The target is the putative pterin-4-alpha-carbinolamine dehydratase of Vibrio cholerae serotype O1.

Target sequence: MLDELRCEACSAGAIGLTSEEQQQLLSELDGWALIHRDGIAQLEKRYRFKNFKQAWAFSNQIAELAEQEFHNPAILLEWGNVTVTWWSHSIKGLHKNDFICAAKCDALT

Starting nanobody (VHH), numbered sequentially along the chain: DVQLVESGGGLVQAGGSLRLSCAASGFTVSSNRVYWGRQAPGKGREWVSDIYPKDDKAYYASSVKGRFTISRDNAKNTLYLQMNNLKPEDTALYYCVKAVRIDRDYWEEVWGQGTQVTVSS

Computed backbone of the complex, before any changes:
């Protein structure tokens, strides 16, 4: 299971994923979208909550996960919603780490 | 002056148990990413087990899952690896490793000297 794996260091020379590898890993996730923003492949999911306080608490859990894995997403906090976007900055695209962290985010719910 | 000192290795028969210790100095295991790795003779280094500093959530390589248990004693600044039902393929030099974050997606590793585990059939 992806959420049982550990992230690896991802230097600028790290090997990114092929489109086929991305789709295979995406199939192991639920509710995550593979998007492109400014030409960069990213994984994104919107989590819904009853109010801002619940969304805020979840966003803090995401931030703590990111610090523990040494890999950070974009986190958009809104009333009743947290949108989490993973990509690997050093390779400007998707690495297996992004899928691992996406799965770990789901495990927080 | 980060230092990692592993101990508890030895020779054991298949099916046996060993408990490894990693005494850390120069940093606190409760607030840093510290984990176990190993290297079998003639093979590359392999991640074995990790424990998150905040919630003590533990992760294991598939080859050791269900047999090994990682734990941490924050008061002693020490990381442990309980190894049960040992197999000959577990024979390796076991390392405690500290991750040192360099950039948002990159870290370097500081390795201890290791402790030898040898499992006879």
């Amino acid at each position: 299971m992806l959420d049982e794996l550990r992230c690896e260091a991802c230097s600028a020379g790290a090997i990114g994923l092929t489109s086929e590898e991305q789709q295979q890993l995406l199939s192991e996730l639920d509710g995550w979208a593979l998007i492109h923003r400014d030409g960069i492949a990213q994984l994104e999911k919107r989590y819904r909550f009853k109010n801002f306080k619940q969304a805020w608490a979840f966003s803090n859990q995401i931030a703590e996960l990111a610090e523990q894995e040494f890999h950070n997403p974009a986190i958009l906090l809104e009333w009743g919603n947290v949108t989490v976007t993973w990509w690997s900055h050093s390779i400007k695209g998707l690495h297996k780490n992004d899928f691992i962290c996406a799965a770990k985010c789901d495990a927080l719910t | 002056d980060v230092q990692l000192v592993e101990s508890g290795g030895g020779l054991v028969q298949a099916g046996g148990s060993l408990r490894l210790s990693c005494a850390a100095s120069g940093f606190t295991v409760s607030s840093n990413r510290v984990y176990w790795g190993r290297q079998a003779p003639g093979k590359g280094r392999e991640w074995v087990s990790d424990i998150y500093p905040k919630d003590d959530k533990a992760y294991y390589a598939s080859s050791v899952k269900g047999r090994f248990t990682i734990s941490r004693d924050n008061a002693k600044n020490t990381l442990y690896l309980q190894m049960n039902n040992l197999k000959p393929e577990d024979t390796a030099l076991y390392y405690c490793v500290k991750a040192v974050r360099i950039d948002r997606d990159y870290w370097e590793e500081v390795w201890g000297q290791g402790t030898q585990v040898t499992v006879s059939s």

All structures and binding effects described here are computed predictions, not measurements.

The predicted status of R33Y+Y52D+R101W is a large drop in affinity from the starting design. Originally, binder R33 hydrogen bonds to the backbone of target C7, Y52 to target E69 and K104, and R101 to target N72, with R101 also forming a salt bridge to target E67. The mutant cannot be placed reliably on the target. An aspartate near E69 may be repelled, but the effects of the three mutations cannot be separated.

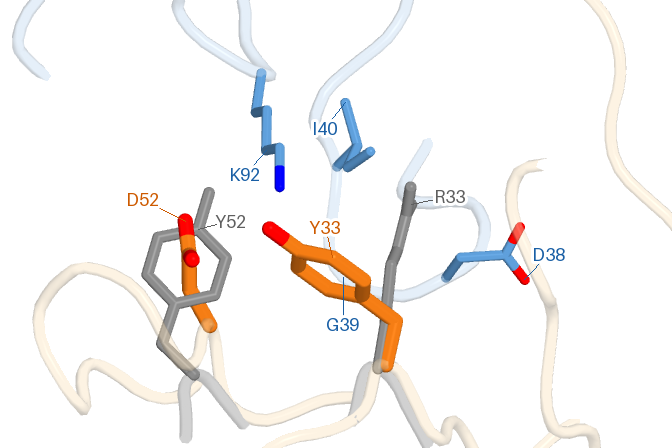
R33Y and Y52D with target D38, G39, I40 and K92, the old binder overlaid on the new pose, with old side chains gray, new ones orange and target residues blue. Here and below, any dashes link polar atoms that lie close in one sampled model; only those that persist from model to model count as bonds in the text.

Against the starting design, K54G+R104L is predicted to give a poorer binder. Binder K54, in CDR2, forms a salt bridge with target E64, and R104, in CDR3, rests against target H89. Glycine removes the first side chain and leucine makes the second nonpolar. The mutant's binding geometry is uncertain, so the cause of the loss remains open.

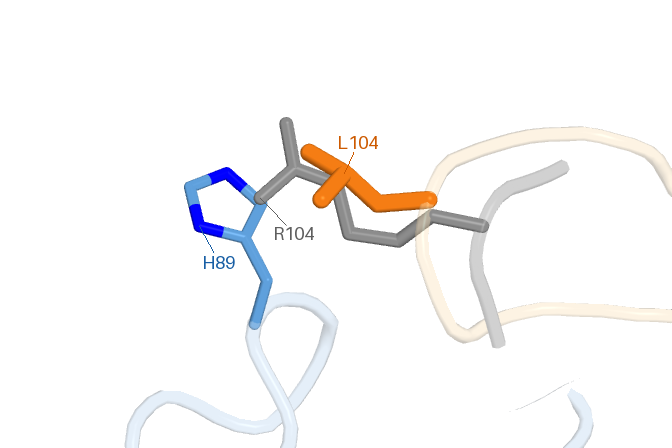
R104L with target H89.

If the binder carries T28S+R104Y, it is expected to bind slightly more strongly. Position 28, in CDR1, makes no lasting contact with either side chain, while Y104 lies against target H89 as the arginine does. An aromatic ring may suit the histidine a little better, although the contacts show no clear gain and neither mutation is tested alone. This mutant becomes the best design so far.

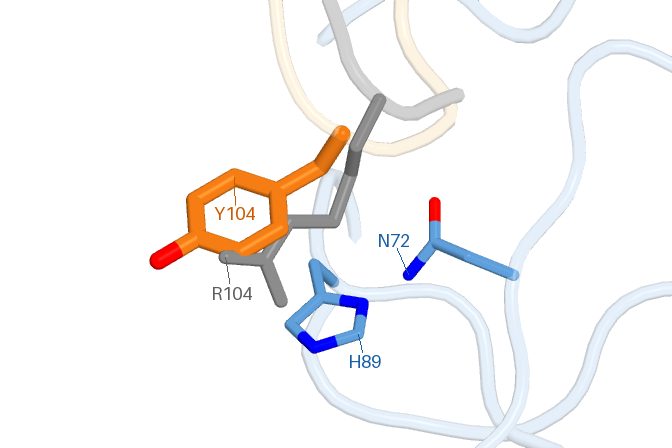
R104Y with target N72 and H89.

Following P53T, the binder is predicted to bind more tightly. In the best design so far, this CDR2 proline has no persistent contact with the target. Threonine hydrogen bonds to Q68, on a target helix, through both its side chain and its backbone, and binder R33 gains contact with target R6. Proline has neither a hydroxyl nor a backbone NH, so the added bonding capacity plausibly explains the gain. The mutation is carried forward.

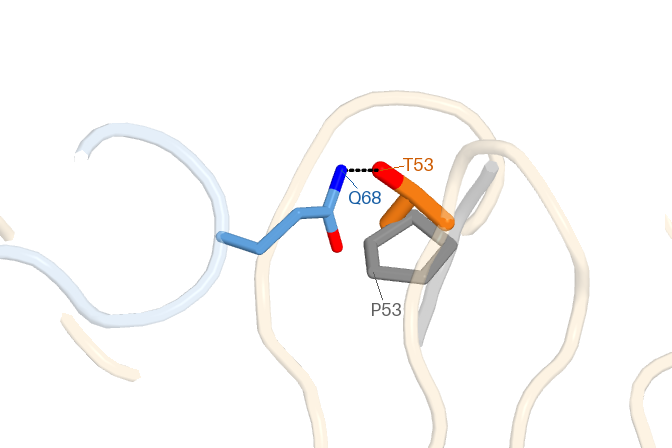
P53T with target Q68.

The expectation is that R101K weakens binding. In CDR3, lysine keeps the contact with target F70 and the hydrogen bond to target N72, but loses the salt bridge to target E67. Since the charge is unchanged, the reach and flat guanidinium group of arginine probably matter here. R101 is retained.

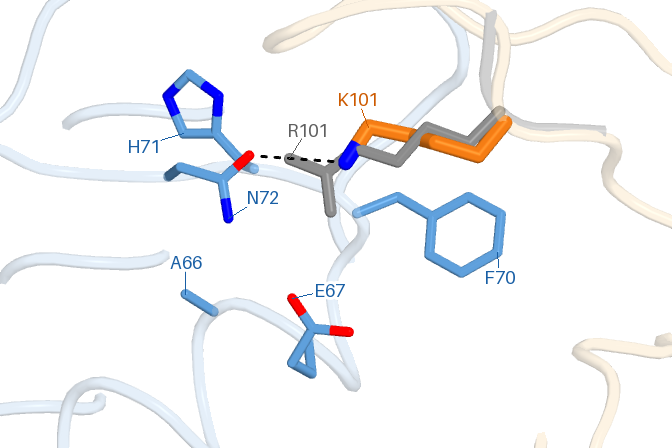
R101K with target E67, F70, H71 and N72.

Following K54S+V100T+W107R, the target is predicted to be bound better than by the best design so far. Binder S54 touches target E64 as the lysine does, and position 100 still only grazes target F70. Binder R107 keeps the tryptophan's contact with F70 but gives up target E8 and A9. Nearby, binder Y104 and D105 gain contact with target N72 and S90, respectively, which suggests that CDR3 settles more favorably. All three mutations are carried forward, although binder R33 loses its bond to the target C7 backbone and R101 its salt bridge to target E67.

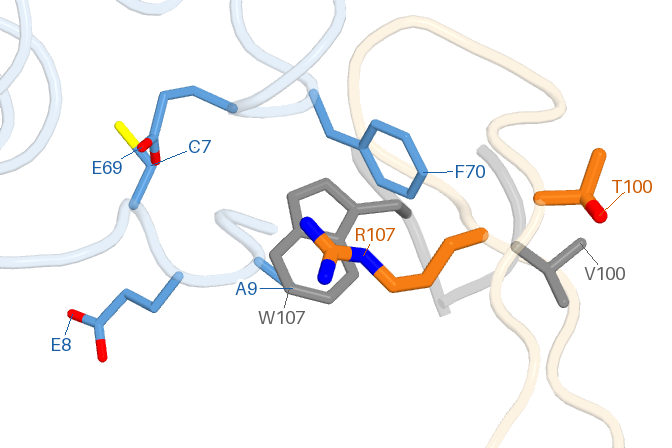
W107R and V100T with target E8, A9, E69 and F70.

The modeled status of S54K+Y104R+R107W is diminished affinity versus the best design so far, which stays in place. These returns to starting residues give binder K54 a salt bridge to target E64 and spread W107 over target C7, E8, A9 and F70. Binder R104 keeps target H89 but exchanges N72 for W87. Meanwhile, binder A99 leaves target F70 and D105 no longer sits closely against target S90. The added contacts apparently do not make up for the altered fit of CDR3.

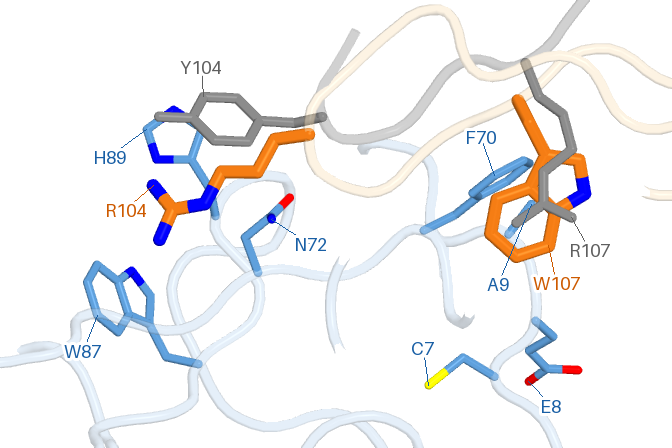
R107W and Y104R with target C7, E8, A9, F70, N72, W87 and H89.

Against the best design so far, Y52E+T100Y is predicted to give a far poorer binder. Binder Y52, in CDR2, lies against target R6, Q68 and E69 and hydrogen bonds to E69. Glutamate keeps only the Q68 contact and brings a negative charge close to E69. Tyrosine at binder position 100 merely brushes target F70, as threonine does. Loss of the ring at 52, together with charge repulsion, is the likelier cause, though it is not isolated.

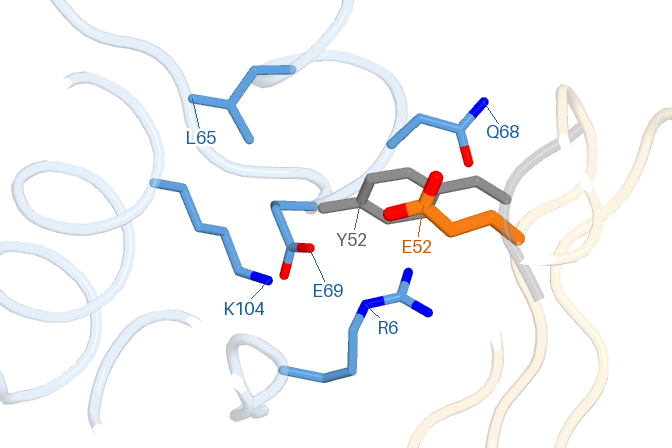
Y52E with target R6, Q68, E69 and K104.

If the binder carries R107W alone, it is expected to bind less strongly. Tryptophan keeps the contact with target F70 and adds E8 and A9, while binder D105 gains a backbone hydrogen bond to target C10. However, binder A99 loses target F70 and Y104 loses target N72. This single mutation shows that the predictions favor arginine over tryptophan here, perhaps because the bulky indole shifts the rest of the loop. R107 stays.

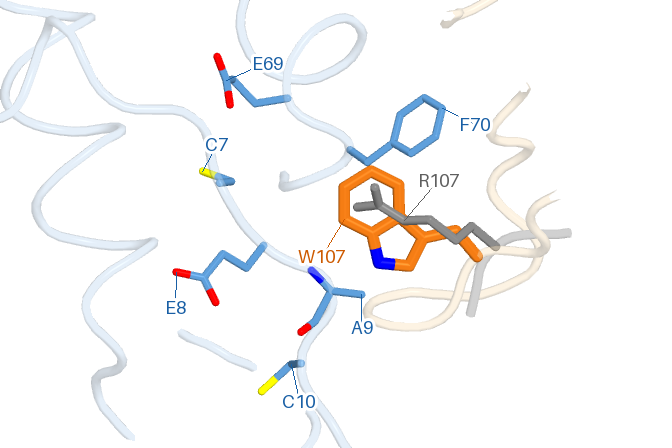
R107W with target E8, A9, C10 and F70.

Following D50T+Y52V+Y104S, the binder is predicted to bind far less tightly. The mutations remove the carboxylate of binder D50, which pairs with target R6, the Y52 ring that spans target R6, Q68 and E69, and the Y104 ring against target N72 and H89. No dependable binding geometry emerges. The small, neutral replacements probably weaken CDR2 and CDR3 together, but their shares are unknown.

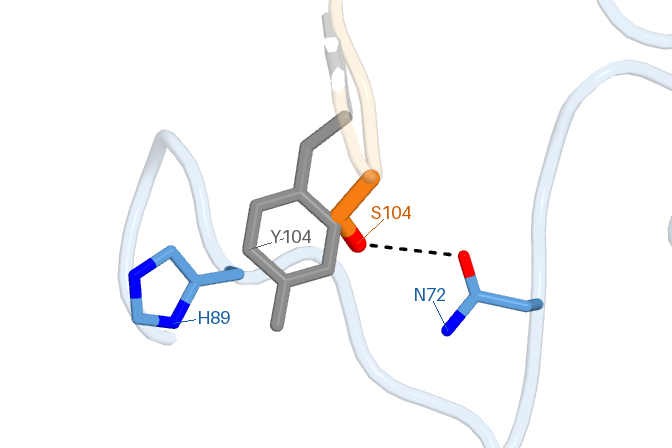
Y104S with target N72 and H89.

The expectation is that Y52E+T100W+D105N greatly weakens binding. Binder E52 again sits near the like charge of target E69, and W100 hardly reaches target F70. Binder N105 keeps a hydrogen bond to target S90 and adds contacts with H71, N72, S88 and H89. In CDR2, however, T53 loses its bonds to target Q68, and S54 moves from target E64 to Q68. Disruption around position 52 may outweigh the new CDR3 contacts, and the effect of N105 alone is unknown.

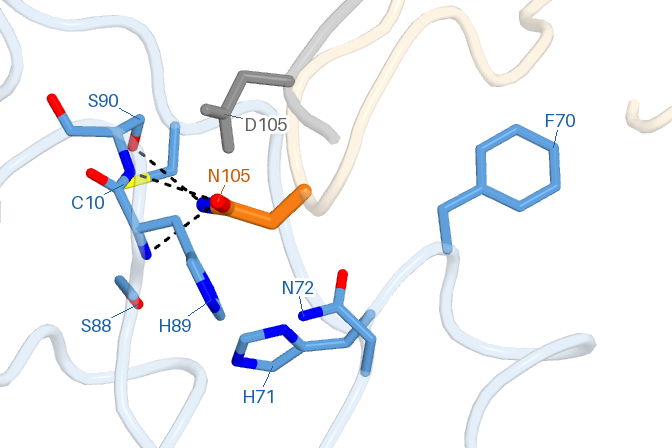
D105N with target H71, N72, S88, H89 and S90.

Following Y59W, the target is predicted to be bound far worse than by the best design so far. Binder Y59, in CDR2, rests against target E4 and R6 and hydrogen bonds to target K104. Tryptophan lacks the hydroxyl and instead touches target D3, K104 and A107. Binder D50 loses its salt bridge to target R6, and Y52 also loses that arginine, which now meets binder R33 and Y35. The larger ring appears to disturb the arrangement that holds R6.

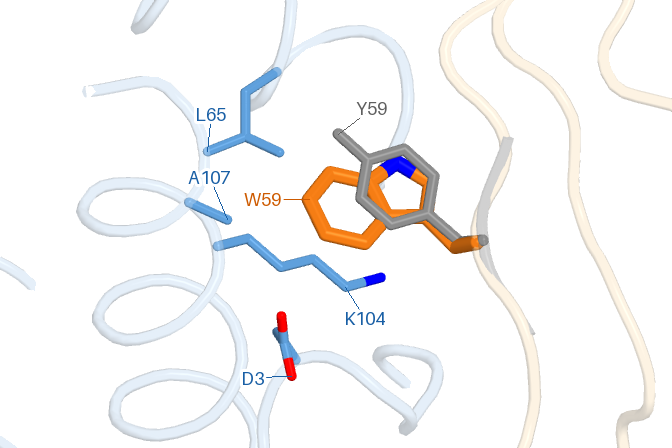
Y59W with target D3, L65, K104 and A107, the old binder overlaid on the new pose.

The predicted status of T100V+R107W is lower affinity than the best design so far. Valine gives up the marginal contact of binder T100 with target F70, and W107 again extends to target E8 and A9. Binder R101 regains its salt bridge to target E67, but Y104 loses target N72 and D105 fits less closely against target S90. The result resembles R107W alone, so it shows no clear separate role for position 100.

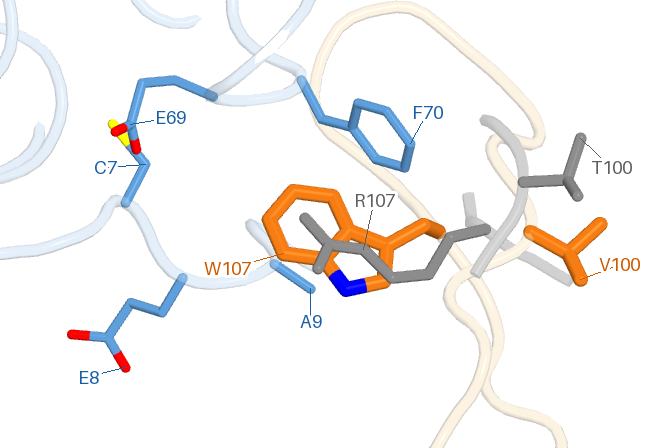
R107W and T100V with target E8, A9, E69 and F70.

Against the best design so far, R33V+S54K is predicted to give a much poorer binder. Valine in CDR1 keeps the contact with target F70 and removes a positive charge near target R6, while binder K54 adds a salt bridge to target E64. These local changes look favorable and do not explain the result. The cost may be indirect, since binder R101 loses its hydrogen bond to target N72 and framework K65 its salt bridge to target E4.

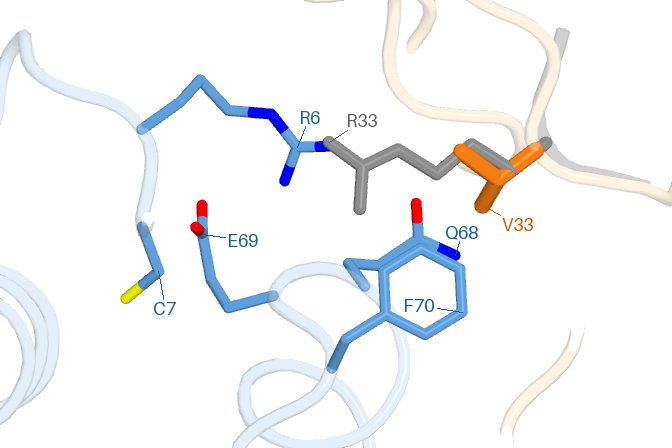
R33V with target R6, C7 and F70.

If the binder carries Y59D+R107M, it is expected to bind far less strongly. Aspartate removes the ring that meets target E4 and R6 and could be repelled by E4. Methionine removes the charge from the binder side chain beside target F70. The model finds no convincing placement for this mutant, so neither change can be singled out.

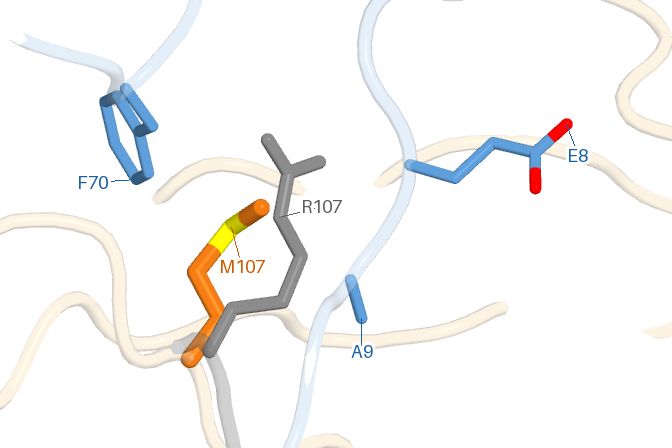
R107M with target E8, A9 and F70, the old binder overlaid on the new pose.

Following T53P+S54K+Y104R, the binder is predicted to bind much less tightly. Proline removes the hydrogen bonds to target Q68, and binder R104 bonds to target H89 but loses N72. Binder K54 pairs with target E64, yet Y52 fits less closely against target E69 and Y59 loses its bond to target K104. The loss is consistent with the earlier gain from P53T, although all three reversions may contribute.

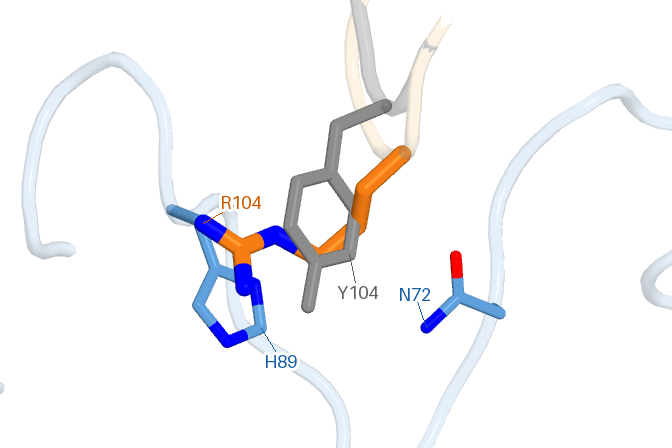
Y104R with target N72 and H89.

The expectation is that R101Y weakens binding. Tyrosine preserves the arginine's contacts with target F70, H71 and N72, reaches E67, and adds hydrogen bonds to the backbone of H71 and N72. Its own contacts therefore do not account for the loss. Elsewhere, binder Y104 leaves target N72 and D105 shifts from its close fit with target S90 toward H71 and S88, suggesting a less favorable CDR3 arrangement.

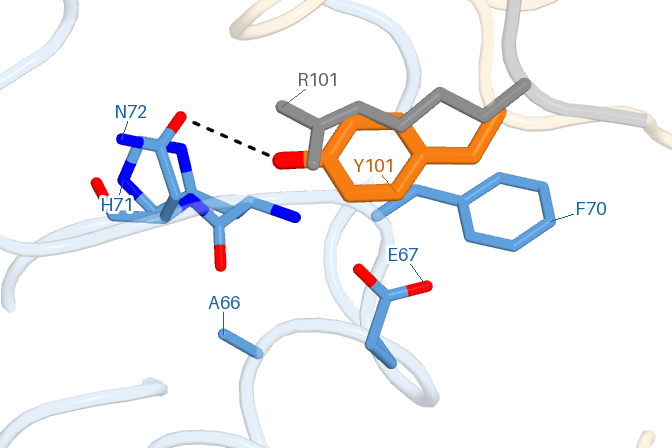
R101Y with target E67, F70, H71 and N72.

Following S54H+R101T, the target is predicted to be bound far worse than by the best design so far. Binder H54 keeps contact with target E64 and adds a hydrogen bond to Q68. The short T101 still touches target F70 but no longer reaches H71 or N72, and binder D105 loosens against target S90. Loss of the arginine is a plausible cause, given the single mutants at 101, but a cost from histidine cannot be excluded.

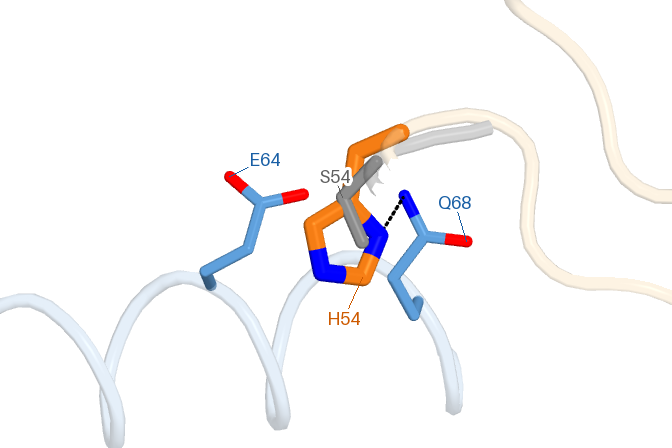
S54H with target E64 and Q68.

The computed status of S54K+R107I is sharply reduced affinity versus the best design so far. Binder K54 forms a salt bridge with target E64 and touches Q68, while I107 lies against target A9 and F70. Within CDR3, A99 loses target F70, R101 loses its bond to target N72, and D105 loses its close fit with target S90. This loosening may outweigh the new salt bridge, though neither mutation is isolated.

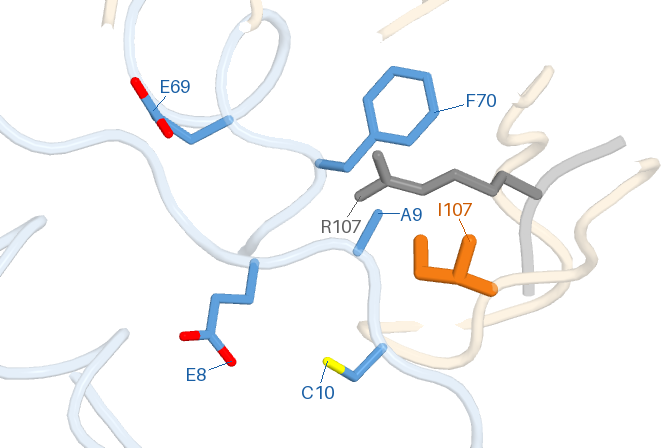
R107I with target E8, A9 and F70.

The best design overall carries T28S+P53T+K54S+V100T+R104Y+W107R and is predicted to bind far better than the starting nanobody, with a confidently modeled interface.

Final sequence: DVQLVESGGGLVQAGGSLRLSCAASGFSVSSNRVYWGRQAPGKGREWVSDIYTSDDKAYYASSVKGRFTISRDNAKNTLYLQMNNLKPEDTALYYCVKATRIDYDYREEVWGQGTQVTVSS

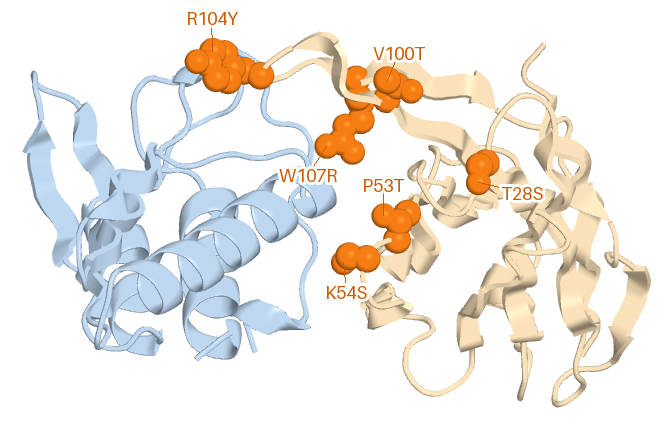
The whole final complex, with the target pale blue, the binder pale orange and side chains that differ from the start shown as orange spheres.

Against this target, the predictions favor a binder that surrounds target R6 and hydrogen bonds to the helix bearing Q68 and E69. On the binder, this means an acidic D50 paired with R6, flanked by aromatic W47, Y52 and Y59, with the two tyrosines also bonding to target E69 and K104, respectively. Framework K65 pairs with target E4, and threonine is favored over proline at 53, where it bonds to Q68. A small serine at 54 belongs to the best combination, although it is never tested alone.

Around target F70, the predictions favor binder R33, A99, R101 and R107, with single mutants supporting the last two. Binder R101 and the aromatic Y104 engage target N72, Y104 also meets target H89, and the polar D105 bonds to target S90. Binder positions 28 and 100 contribute little direct contact. The changes to avoid are tryptophan at 59 or 107, replacement of R101 and, on the evidence of combined mutations, acidic residues at 52 or 59, lysine at 54 and loss of R33. An extra salt bridge or broader contact at one position often accompanies weaker predicted binding when the surrounding contacts with target R6, F70, N72 or S90 are disturbed.